# A nanobody against a helical face of DinB

The nanobody covered a mostly helical face of the putative damage-inducible protein DinB from Bacillaceae, a surface where charged and polar side chains lay among hydrophobic ones. All structures and outcomes described here came from computation, not experiment.

Target sequence: MKQSAIGLVEYHCWATKKILSYLQVLPRNVLTLPINNVFPNIESVLVHMLAVDELWLERMKGNEQSEIEEKYGWPVKQFILAYDRFLEDLRNFVSHAGDVNAVVSYMNGKGEKGTNTILEIIYHIVNQGAYHRGNISVMLHQAGYDSIATDYIHFLKENE

Starting nanobody: QVQLQESGGGLVQAGGSLRLSCAASGRVSSIEAMGWFRQAPGKEREFVATINWIGSNTYYTDSVKGRFTISRDNAKNTVYLQMNSLKPDDTAVYYCAAAEWAVVDTEQEDLYKYWGQGTQVTVSS

This is the structural model for those sequences.
């Protein structure tokens, strides 16, 4: 169970690094190009992704009253620096977790109490990451750029 | 952790060529960029060249453009710096560096997380 959780976190790290490194080599205005989508641009997706990832890590650390904090106006490098810190912290948290089946309590955005295991939260972080990278891939295509593959199977094949 | 090992330094006559190698080991799947820096005696370390994994994008400092070529061997996790038309001003200790993120200009040198021990290149007139 814990080894599988570590493997999922490594996938999330790999996939996050791939997509942000790709955005880094594209023109600077790509983040803010208007896209006809639920999110108005790629920046909005990145802001949401980072904020939600940081929130779930704080919840797993026992910060029951943690809130989403979204920060706009960043170049890709600033997202990279924030994600570098987050991913290292997430990796360290999972490595030192005693029991991935331990229950975490938190307050959701509606003021309702939620409870989930550490393992369930890690699955959520990883799956929500894949969901939003899918959004970014579609938005890149709409903006006239290629997307990149960040599928879990692709990660496994690179680590054979 | 990523470990970097440089090789290929030495003494060469002005106008000559050298090829530096940097082999990465450890958690090499985390690498997204590798590059070369150099430090001449009494000077600050300066950027030379970068190659990113994504798109194989390369970047060079102005003083080496057209003379140096950075390349990589994906199968060996090894990066090369081919240095042609060497000048005495190219004399320095050359350091290999690696980042876990793409690096696109000299203002992003703080993204380089792993460093080698350096290899001496000396260009005699």
């Amino acid at each position: 169970m814990k080894q599988s959780a570590i493997g999922l976190v490594e996938y999330h790290c790999w996939a996050t690094k791939k997509i942000l490194s790709y955005l880094q080599v594209l023109p600077r205005n790509v983040l803010t190009l208007p896209i006809n989508n639920v999110f108005p641009n790629i920046e909005s997706v990145l802001v949401h992704m980072l904020a939600v990832d940081e929130l779930w890590l704080e919840r797993m650390k026992g910060n029951e009253q943690s809130e989403i904090e979204e920060k706009y106006g960043w170049p890709v490098k600033q997202f990279i620096l924030a994600y570098d810190r987050f991913l290292e912290d997430l990796r360290n948290f999972v490595s030192h977790a005693g029991d991935v089946n331990a229950v975490v309590s938190y307050m959701n955005g509606k003021g309702e109490k939620g409870t989930n295991t550490i393992l369930e939260i890690i699955y959520h972080i990883v799956n929500q990451g894949a969901y939003h990278r899918g959004n970014i891939s579609v938005m890149l295509h709409q903006a006239g750029y290629d997307s990149i593959a960040t599928d879990y199977i692709h990660f496994l094949k690179e680590n054979e | 952790q990523v470990q970097l090992q440089e090789s290929g330094g030495g003494l060469v006559q002005a106008g000559g060529s050298l090829r530096l190698s940097c082999a990465a080991s450890g958690r090499v799947s985390s690498i997204e960029a590798m590059g070369w820096f150099r430090q001449a005696p009494g000077k600050e370390r300066e950027f030379v060249a970068t190659i990113n994994w994504i798109g194989s994008n390369t970047y060079y400092t102005d003083s080496v453009k057209g003379r140096f070529t950075i390349s990589r061997d994906n199968a060996k996790n090894t990066v090369y710096l081919q240095m042609n038309s060497l000048k005495p001003d190219d004399t320095a200790v050359y350091y290999c560096a690696a980042a876990e993120w793409a690096v696109v200009d000299t203002e992003q040198e703080d993204l380089y997380k792993y460093w080698g021990q350096g290899t001496q290149v000396t260009v005699s007139s």

Numbering runs sequentially along each chain, not by an antibody scheme. Edited residues always belong to the binder, and the residues they touch to the target. Each round began from the reference, the best design so far, which was initially the starting nanobody.

## CDR3 and the face around the target's Lys17

Round 1 put glutamate in place of Arg27, aspartate in place of Glu32, isoleucine in place of Trp101 and lysine in place of Gln108. In CDR1, Arg27 and Glu32 had formed salt bridges with Glu10 and Lys18, respectively. In CDR3, Gln108 had hydrogen-bonded to Gln24, while Trp101 had lain against Lys17, Leu20, Ile80, Tyr83, Asp84 and Leu87, hydrogen-bonding to Asp84. When these edits entered the reference, predicted binding declined steeply. No reliable pose emerged, though isoleucine plausibly covered too little of the tryptophan's patch.

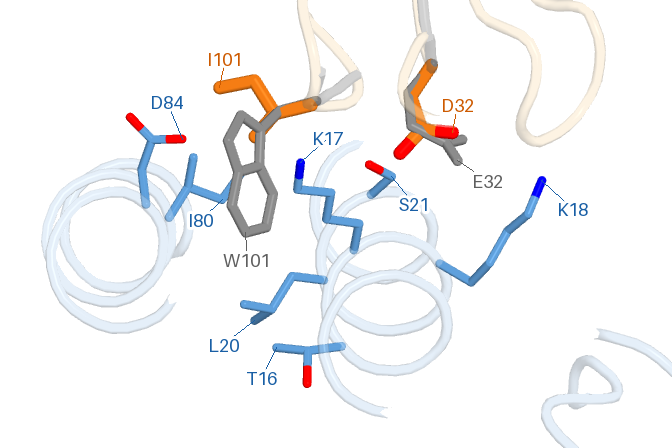
Isoleucine in place of Trp101 and aspartate in place of Glu32, overlaid on the earlier pose near the target's Lys17, Lys18 and Asp84, with old side chains gray, new ones orange and target residues blue. In every panel, a dashed line is a polar contact in that particular model; some don't hold up in repeat predictions, and the text doesn't count them.

Round 2 tried alanine in place of Ser29, which had hydrogen-bonded to Asn159, and tryptophan in place of Glu100, which had formed a salt bridge with Lys17. With these in place, the target was predicted to be engaged far worse than by the reference. The binder's position became uncertain; neither new side chain could have supplied the original polar interaction.

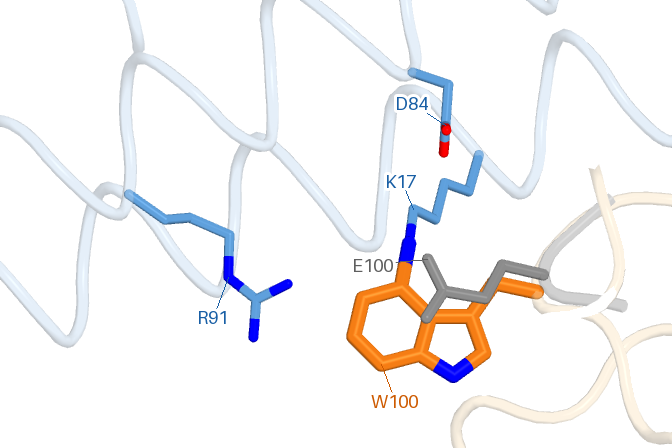
Tryptophan in place of Glu100, with the target's Lys17, Asp84 and Arg91.

Round 3 brought histidine in place of Ser30, aspartate in place of Asn57, leucine in place of Glu100 and asparagine in place of Leu111. Ser30 had lacked a steady partner, Asn57 had grazed Val25, Glu100 had paired with Lys17, and Leu111 had leaned on Lys77. Computed binding fell sharply, leaving no trustworthy pose. Removing the charge opposite Lys17 was a suspect shared with round 2.

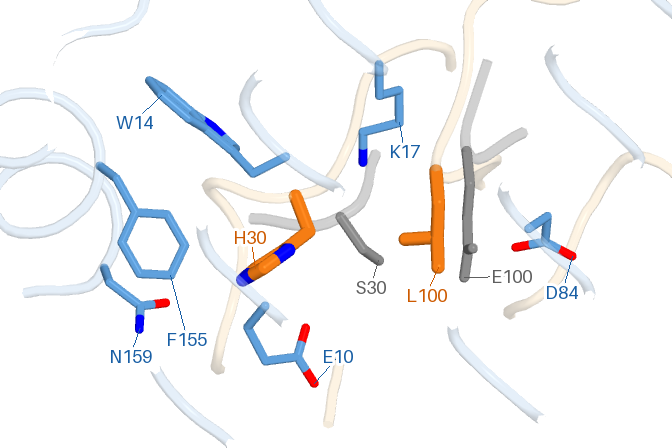
Leucine in place of Glu100 and histidine in place of Ser30, with the target's Trp14, Lys17 and Asn159.

Round 4 placed leucine at Glu32, histidine at Trp101, serine at Ala102 and tyrosine at Asp110. Glu32 and Asp110 had paired with Lys18 and Lys77, Trp101 had covered the Leu20 patch, and Ala102 had made backbone hydrogen bonds to Ser21 and Gln24. The predicted outcome was a large decline. No dependable complex formed, perhaps because histidine offered much less hydrophobic surface than tryptophan.

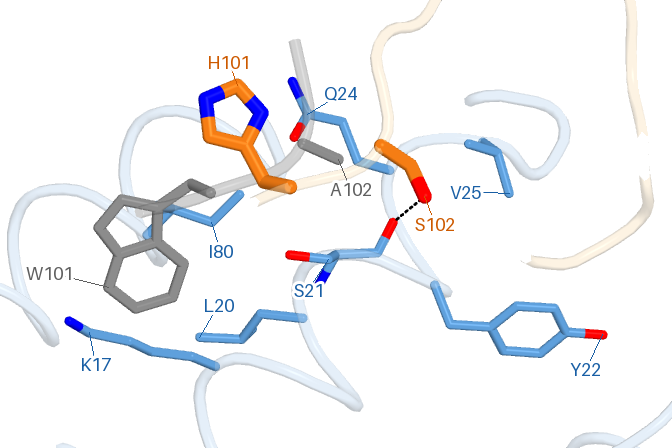
Histidine in place of Trp101 and serine in place of Ala102, with the target's Leu20, Ser21 and Gln24.

Round 5 introduced glycine in place of Ser56, phenylalanine in place of Trp101, aspartate in place of Val104 and methionine in place of Gln108. Ser56 had no steady contact, Trp101 had occupied its patch, Val104 had touched Gln24 and Val25, and Gln108 had met Gln24 and Lys77. Were these adopted, the target was expected to be held far more weakly. The pose was unresolved. Phenylalanine lacks the ring NH that could bond to Asp84, although the other edits may have contributed.

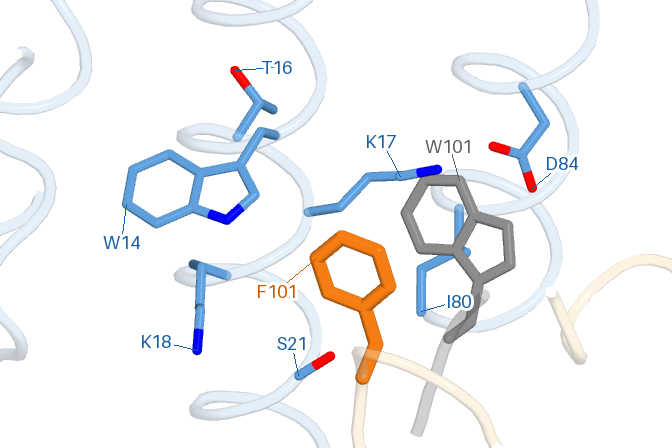
Phenylalanine in place of Trp101, with the target's Lys17, Ile80 and Asp84.

## Around the target's Gln24, Lys77 and Lys18

Round 6 used leucine in place of Val104, which had rested on Gln24 and Val25, and aspartate in place of Gln108, Gln24's hydrogen-bond partner. This variant's predicted engagement faded greatly, with no convincing pose. Leucine may have crowded the helix, or aspartate may have been too short to replace glutamine.

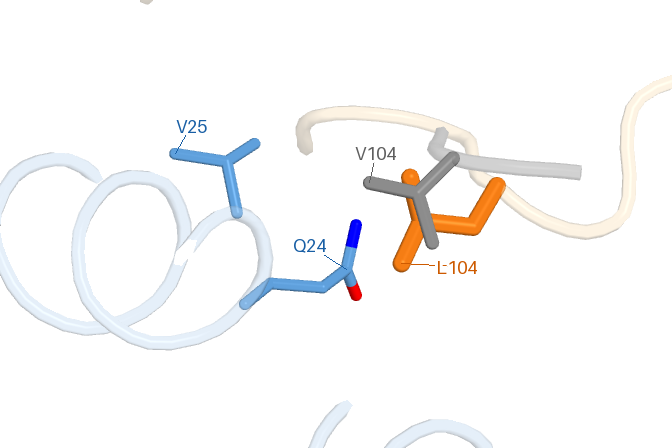
Leucine in place of Val104, with the target's Gln24 and Val25.

Round 7 tested methionine alone in place of Gln108, which had bonded to Gln24 and touched Lys77. When it was introduced, predicted binding improved, and this became the reference. Methionine gave up the hydrogen bond but lay against Gln24, Lys77 and Ile80, while the binder's Asp105 and Glu107 gained salt bridges to Lys77. The added packing and charge pairing probably outweighed the lost hydrogen bonds.

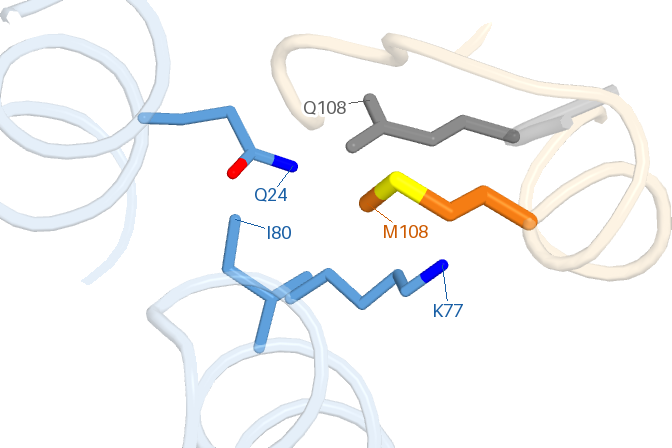
Methionine in place of Gln108, with the target's Gln24, Lys77 and Ile80.

Round 8 combined leucine in place of Glu32, Lys18's salt-bridge partner, with phenylalanine in place of Tyr112, which had no steady contact. The target was predicted to be engaged better than by the reference, and both edits were kept. Leucine still touched Lys18, while phenylalanine found no partner. A lysine's hydrocarbon stem can suit a nonpolar neighbour, but neither edit was tested alone.

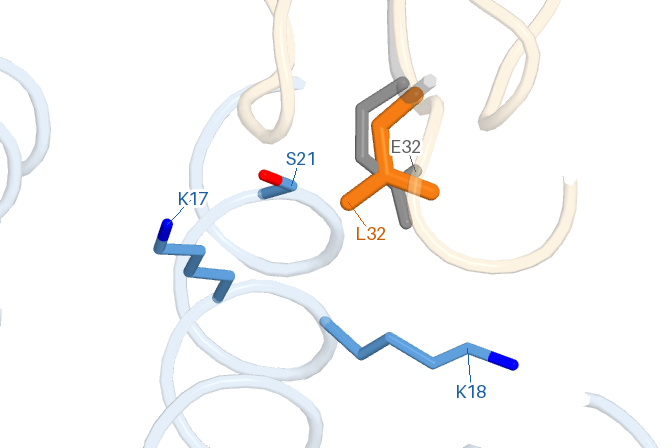
Leucine in place of Glu32, with the target's Lys17, Lys18 and Ser21.

Round 9 put glycine in place of Leu32, tyrosine in place of Trp101, aspartate in place of Val104 and leucine in place of Lys113. Leu32 had touched Lys18, Trp101 its usual patch and Val104 Gln24; Lys113 had paired with Glu88, close to the like-charged Lys17 and Arg91. With these edits, modelled binding fell heavily. No pose could be trusted, possibly because so much nonpolar packing was disturbed at once.

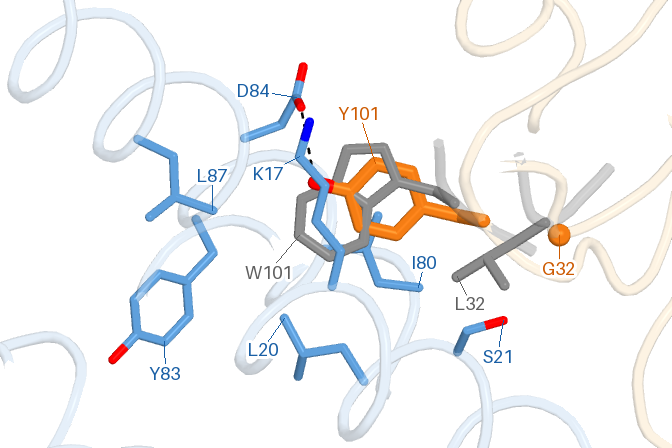
Tyrosine in place of Trp101 and glycine in place of Leu32, with the target's Lys17, Leu20 and Asp84.

## CDR2 and the helix bearing the target's Ser21 and Val25

Round 10 tried proline in place of Leu32, tyrosine in place of Ile54, methionine in place of Gly55 and histidine in place of Trp101. Leu32 had contacted Lys18, Ile54 both Ser21 and Tyr22, and Trp101 the Leu20 patch; Gly55 had brushed Val25. The computed outcome was a severe decline, without a credible pose. Losing tryptophan was again a likely cause, and proline may have distorted CDR1.

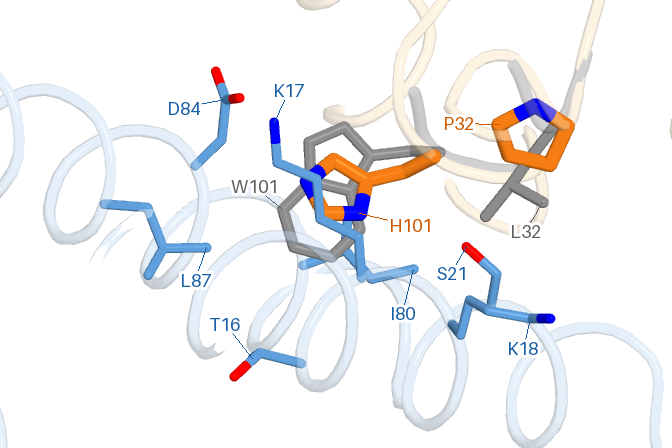
Histidine in place of Trp101 and proline in place of Leu32, overlaid on the earlier pose near the target's Lys17, Lys18 and Asp84.

Round 11 brought serine in place of Ala102, glutamate in place of Thr106, and alanine in place of both Glu109 and Asp110. Only Ala102 had steady contact in this reference, packing on Ser21 and bonding to it through the backbone. With these adopted, the target was expected to be held more tightly, and all were carried forward. Serine added a hydrogen bond to the backbone of Ser21 and touched Gln24. Its hydroxyl offered a plausible explanation, though the accompanying edits shifted the loop's charge too.

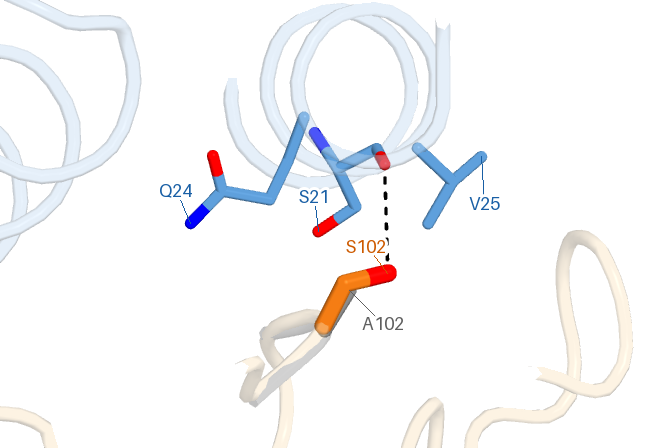
Serine in place of Ala102, with the target's Ser21, Gln24 and Val25.

Round 12 used glutamate in place of Gly55, which had skimmed Val25, and isoleucine in place of Ser102, which had bonded to Ser21. The variant's predicted engagement faded. Glutamate packed against Val25, and isoleucine kept the main-chain bond but lost the hydroxyl's. That loss, or a charge beside valine, could have been responsible.

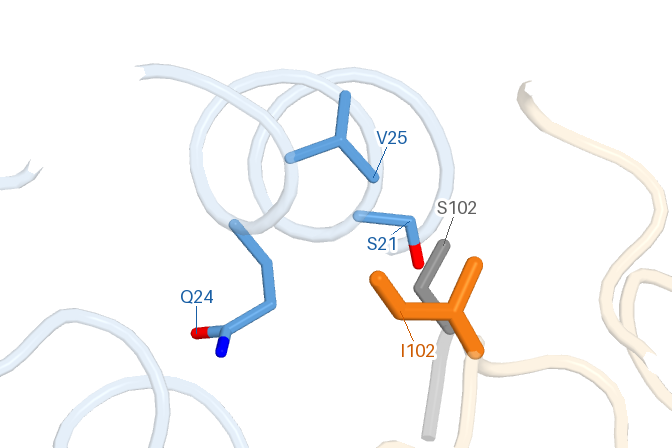
Isoleucine in place of Ser102, with the target's Ser21, Gln24 and Val25.

Round 13 introduced lysine in place of Arg27, tyrosine in place of Asn52, histidine in place of Ile54 and glutamine in place of Met108. Arg27 by then lacked a steady partner, Asn52 had grazed Val25, Ile54 had touched Ser21 and Tyr22, and Met108 had spanned Gln24, Lys77 and Ile80. When these entered the reference, predicted binding improved, and all were retained. Tyrosine packed on Val25, while lysine and histidine made no lasting contact. The binder's Gln108 and Ser102 both hydrogen-bonded to Gln24, and its Leu32 reached Lys17. Given round 7, the best residue at 108 may have depended on its neighbours, or the other edits may have carried the gain.

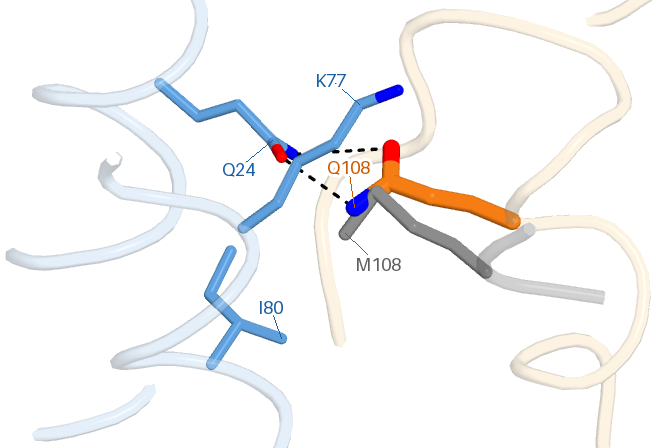
Glutamine in place of Met108, with the target's Gln24, Lys77 and Ile80.

Round 14 tested only proline in place of Val103, which had just brushed Gln24. The target was predicted to be engaged far worse, and no secure pose remained. So light a contact could hardly explain this; proline probably constrained the backbone beside the binder's Trp101 and Ser102.

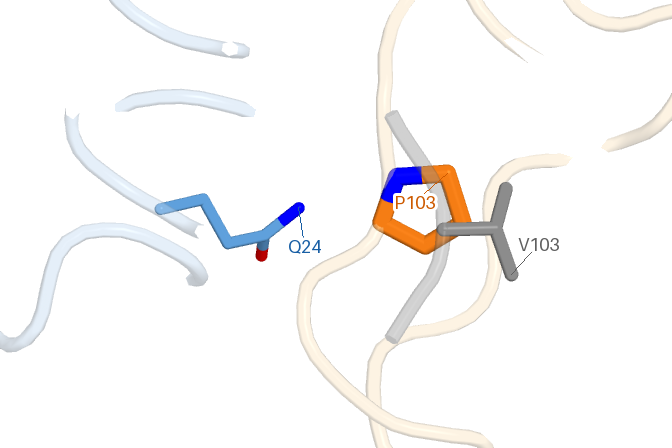
Proline in place of Val103, overlaid on the earlier pose beside the target's Gln24.

Round 15 tested only aspartate in place of Tyr52, which had rested on Val25. With it in place, computed binding fell sharply. Aspartate scarcely reached Val25, the binder's Leu32 left Lys17 and Lys18, and its Ser29 exchanged a bond to Asn159 for one to the backbone of Glu158. A short, charged side chain seemingly suited this nonpolar spot poorly.

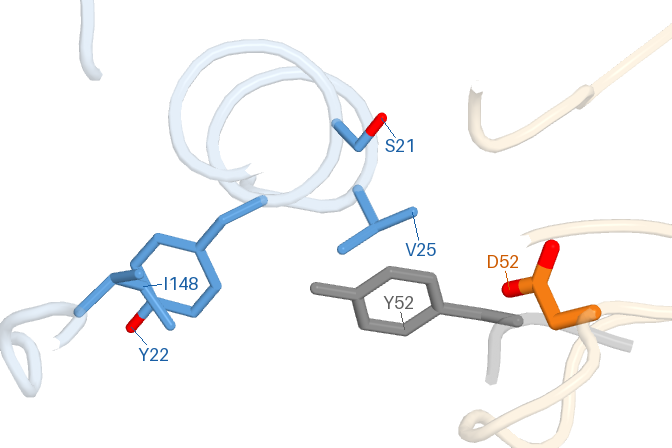
Aspartate in place of Tyr52, with the target's Ser21, Tyr22 and Val25.

Round 16 put valine in place of Leu32, leucine in place of Tyr52, aspartate in place of Glu107 and phenylalanine in place of Leu111. The old residues had met, respectively, Lys17 and Lys18, Val25, Lys77 through a salt bridge, and Ile80. The predicted outcome was a large decline. The binder adopted a different pose: valine grazed Ser21, leucine met Ser21 and Tyr22, aspartate lacked a partner, and phenylalanine lay on Ser21, Gln24 and Val25. That rearrangement obscured each edit's role.

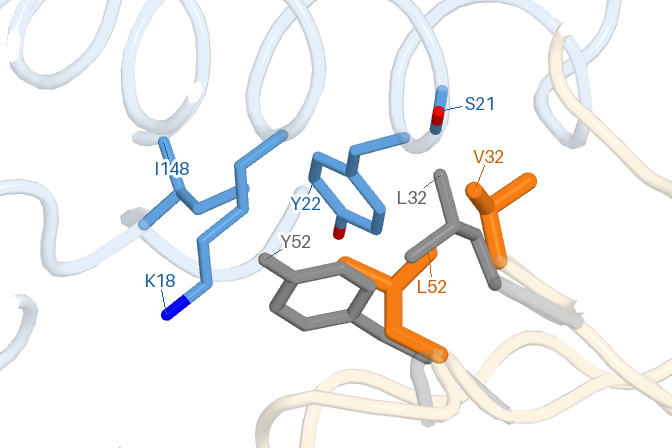
Leucine in place of Tyr52 and valine in place of Leu32, with the old binder overlaid on the new pose near the target's Lys18, Ser21 and Tyr22.

## The interface as a whole

The round 13 design was the best overall, with a confidently modelled interface and far better predicted binding than the start.

Final nanobody: QVQLQESGGGLVQAGGSLRLSCAASGKVSSILAMGWFRQAPGKEREFVATIYWHGSNTYYTDSVKGRFTISRDNAKNTVYLQMNSLKPDDTAVYYCAAAEWSVVDEEQAALFKYWGQGTQVTVSS

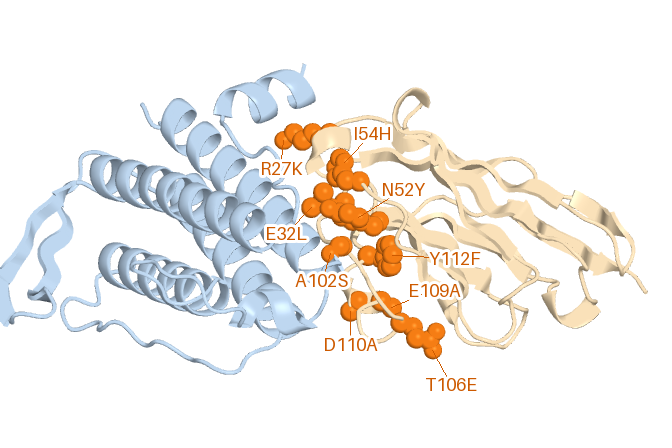
The final complex, with the target pale blue, the binder pale orange and side chains that differ from the start as orange spheres.

The predictions favored a binder centred on Trp101, covering the target's Leu20, Ile80, Tyr83 and Leu87 and bonding to its Asp84. They favored acidic side chains at 100, facing the target's Lys17, and at 105 and 107, facing its Lys77. Around this core, the preferred binder had serine at 102 for Ser21 and Gln24, tyrosine at 52 for Val25, and glutamine or methionine at 108 for Gln24. Leucines at 32 and 111 and valine at 104 supplied further packing.

The clearest things to avoid were proline at binder position 103 and aspartate at 52, each predicted to be very costly on its own. Every variant replacing the binder's Trp101, Glu100 or Val104 also fared far worse in the predictions, though always alongside other edits.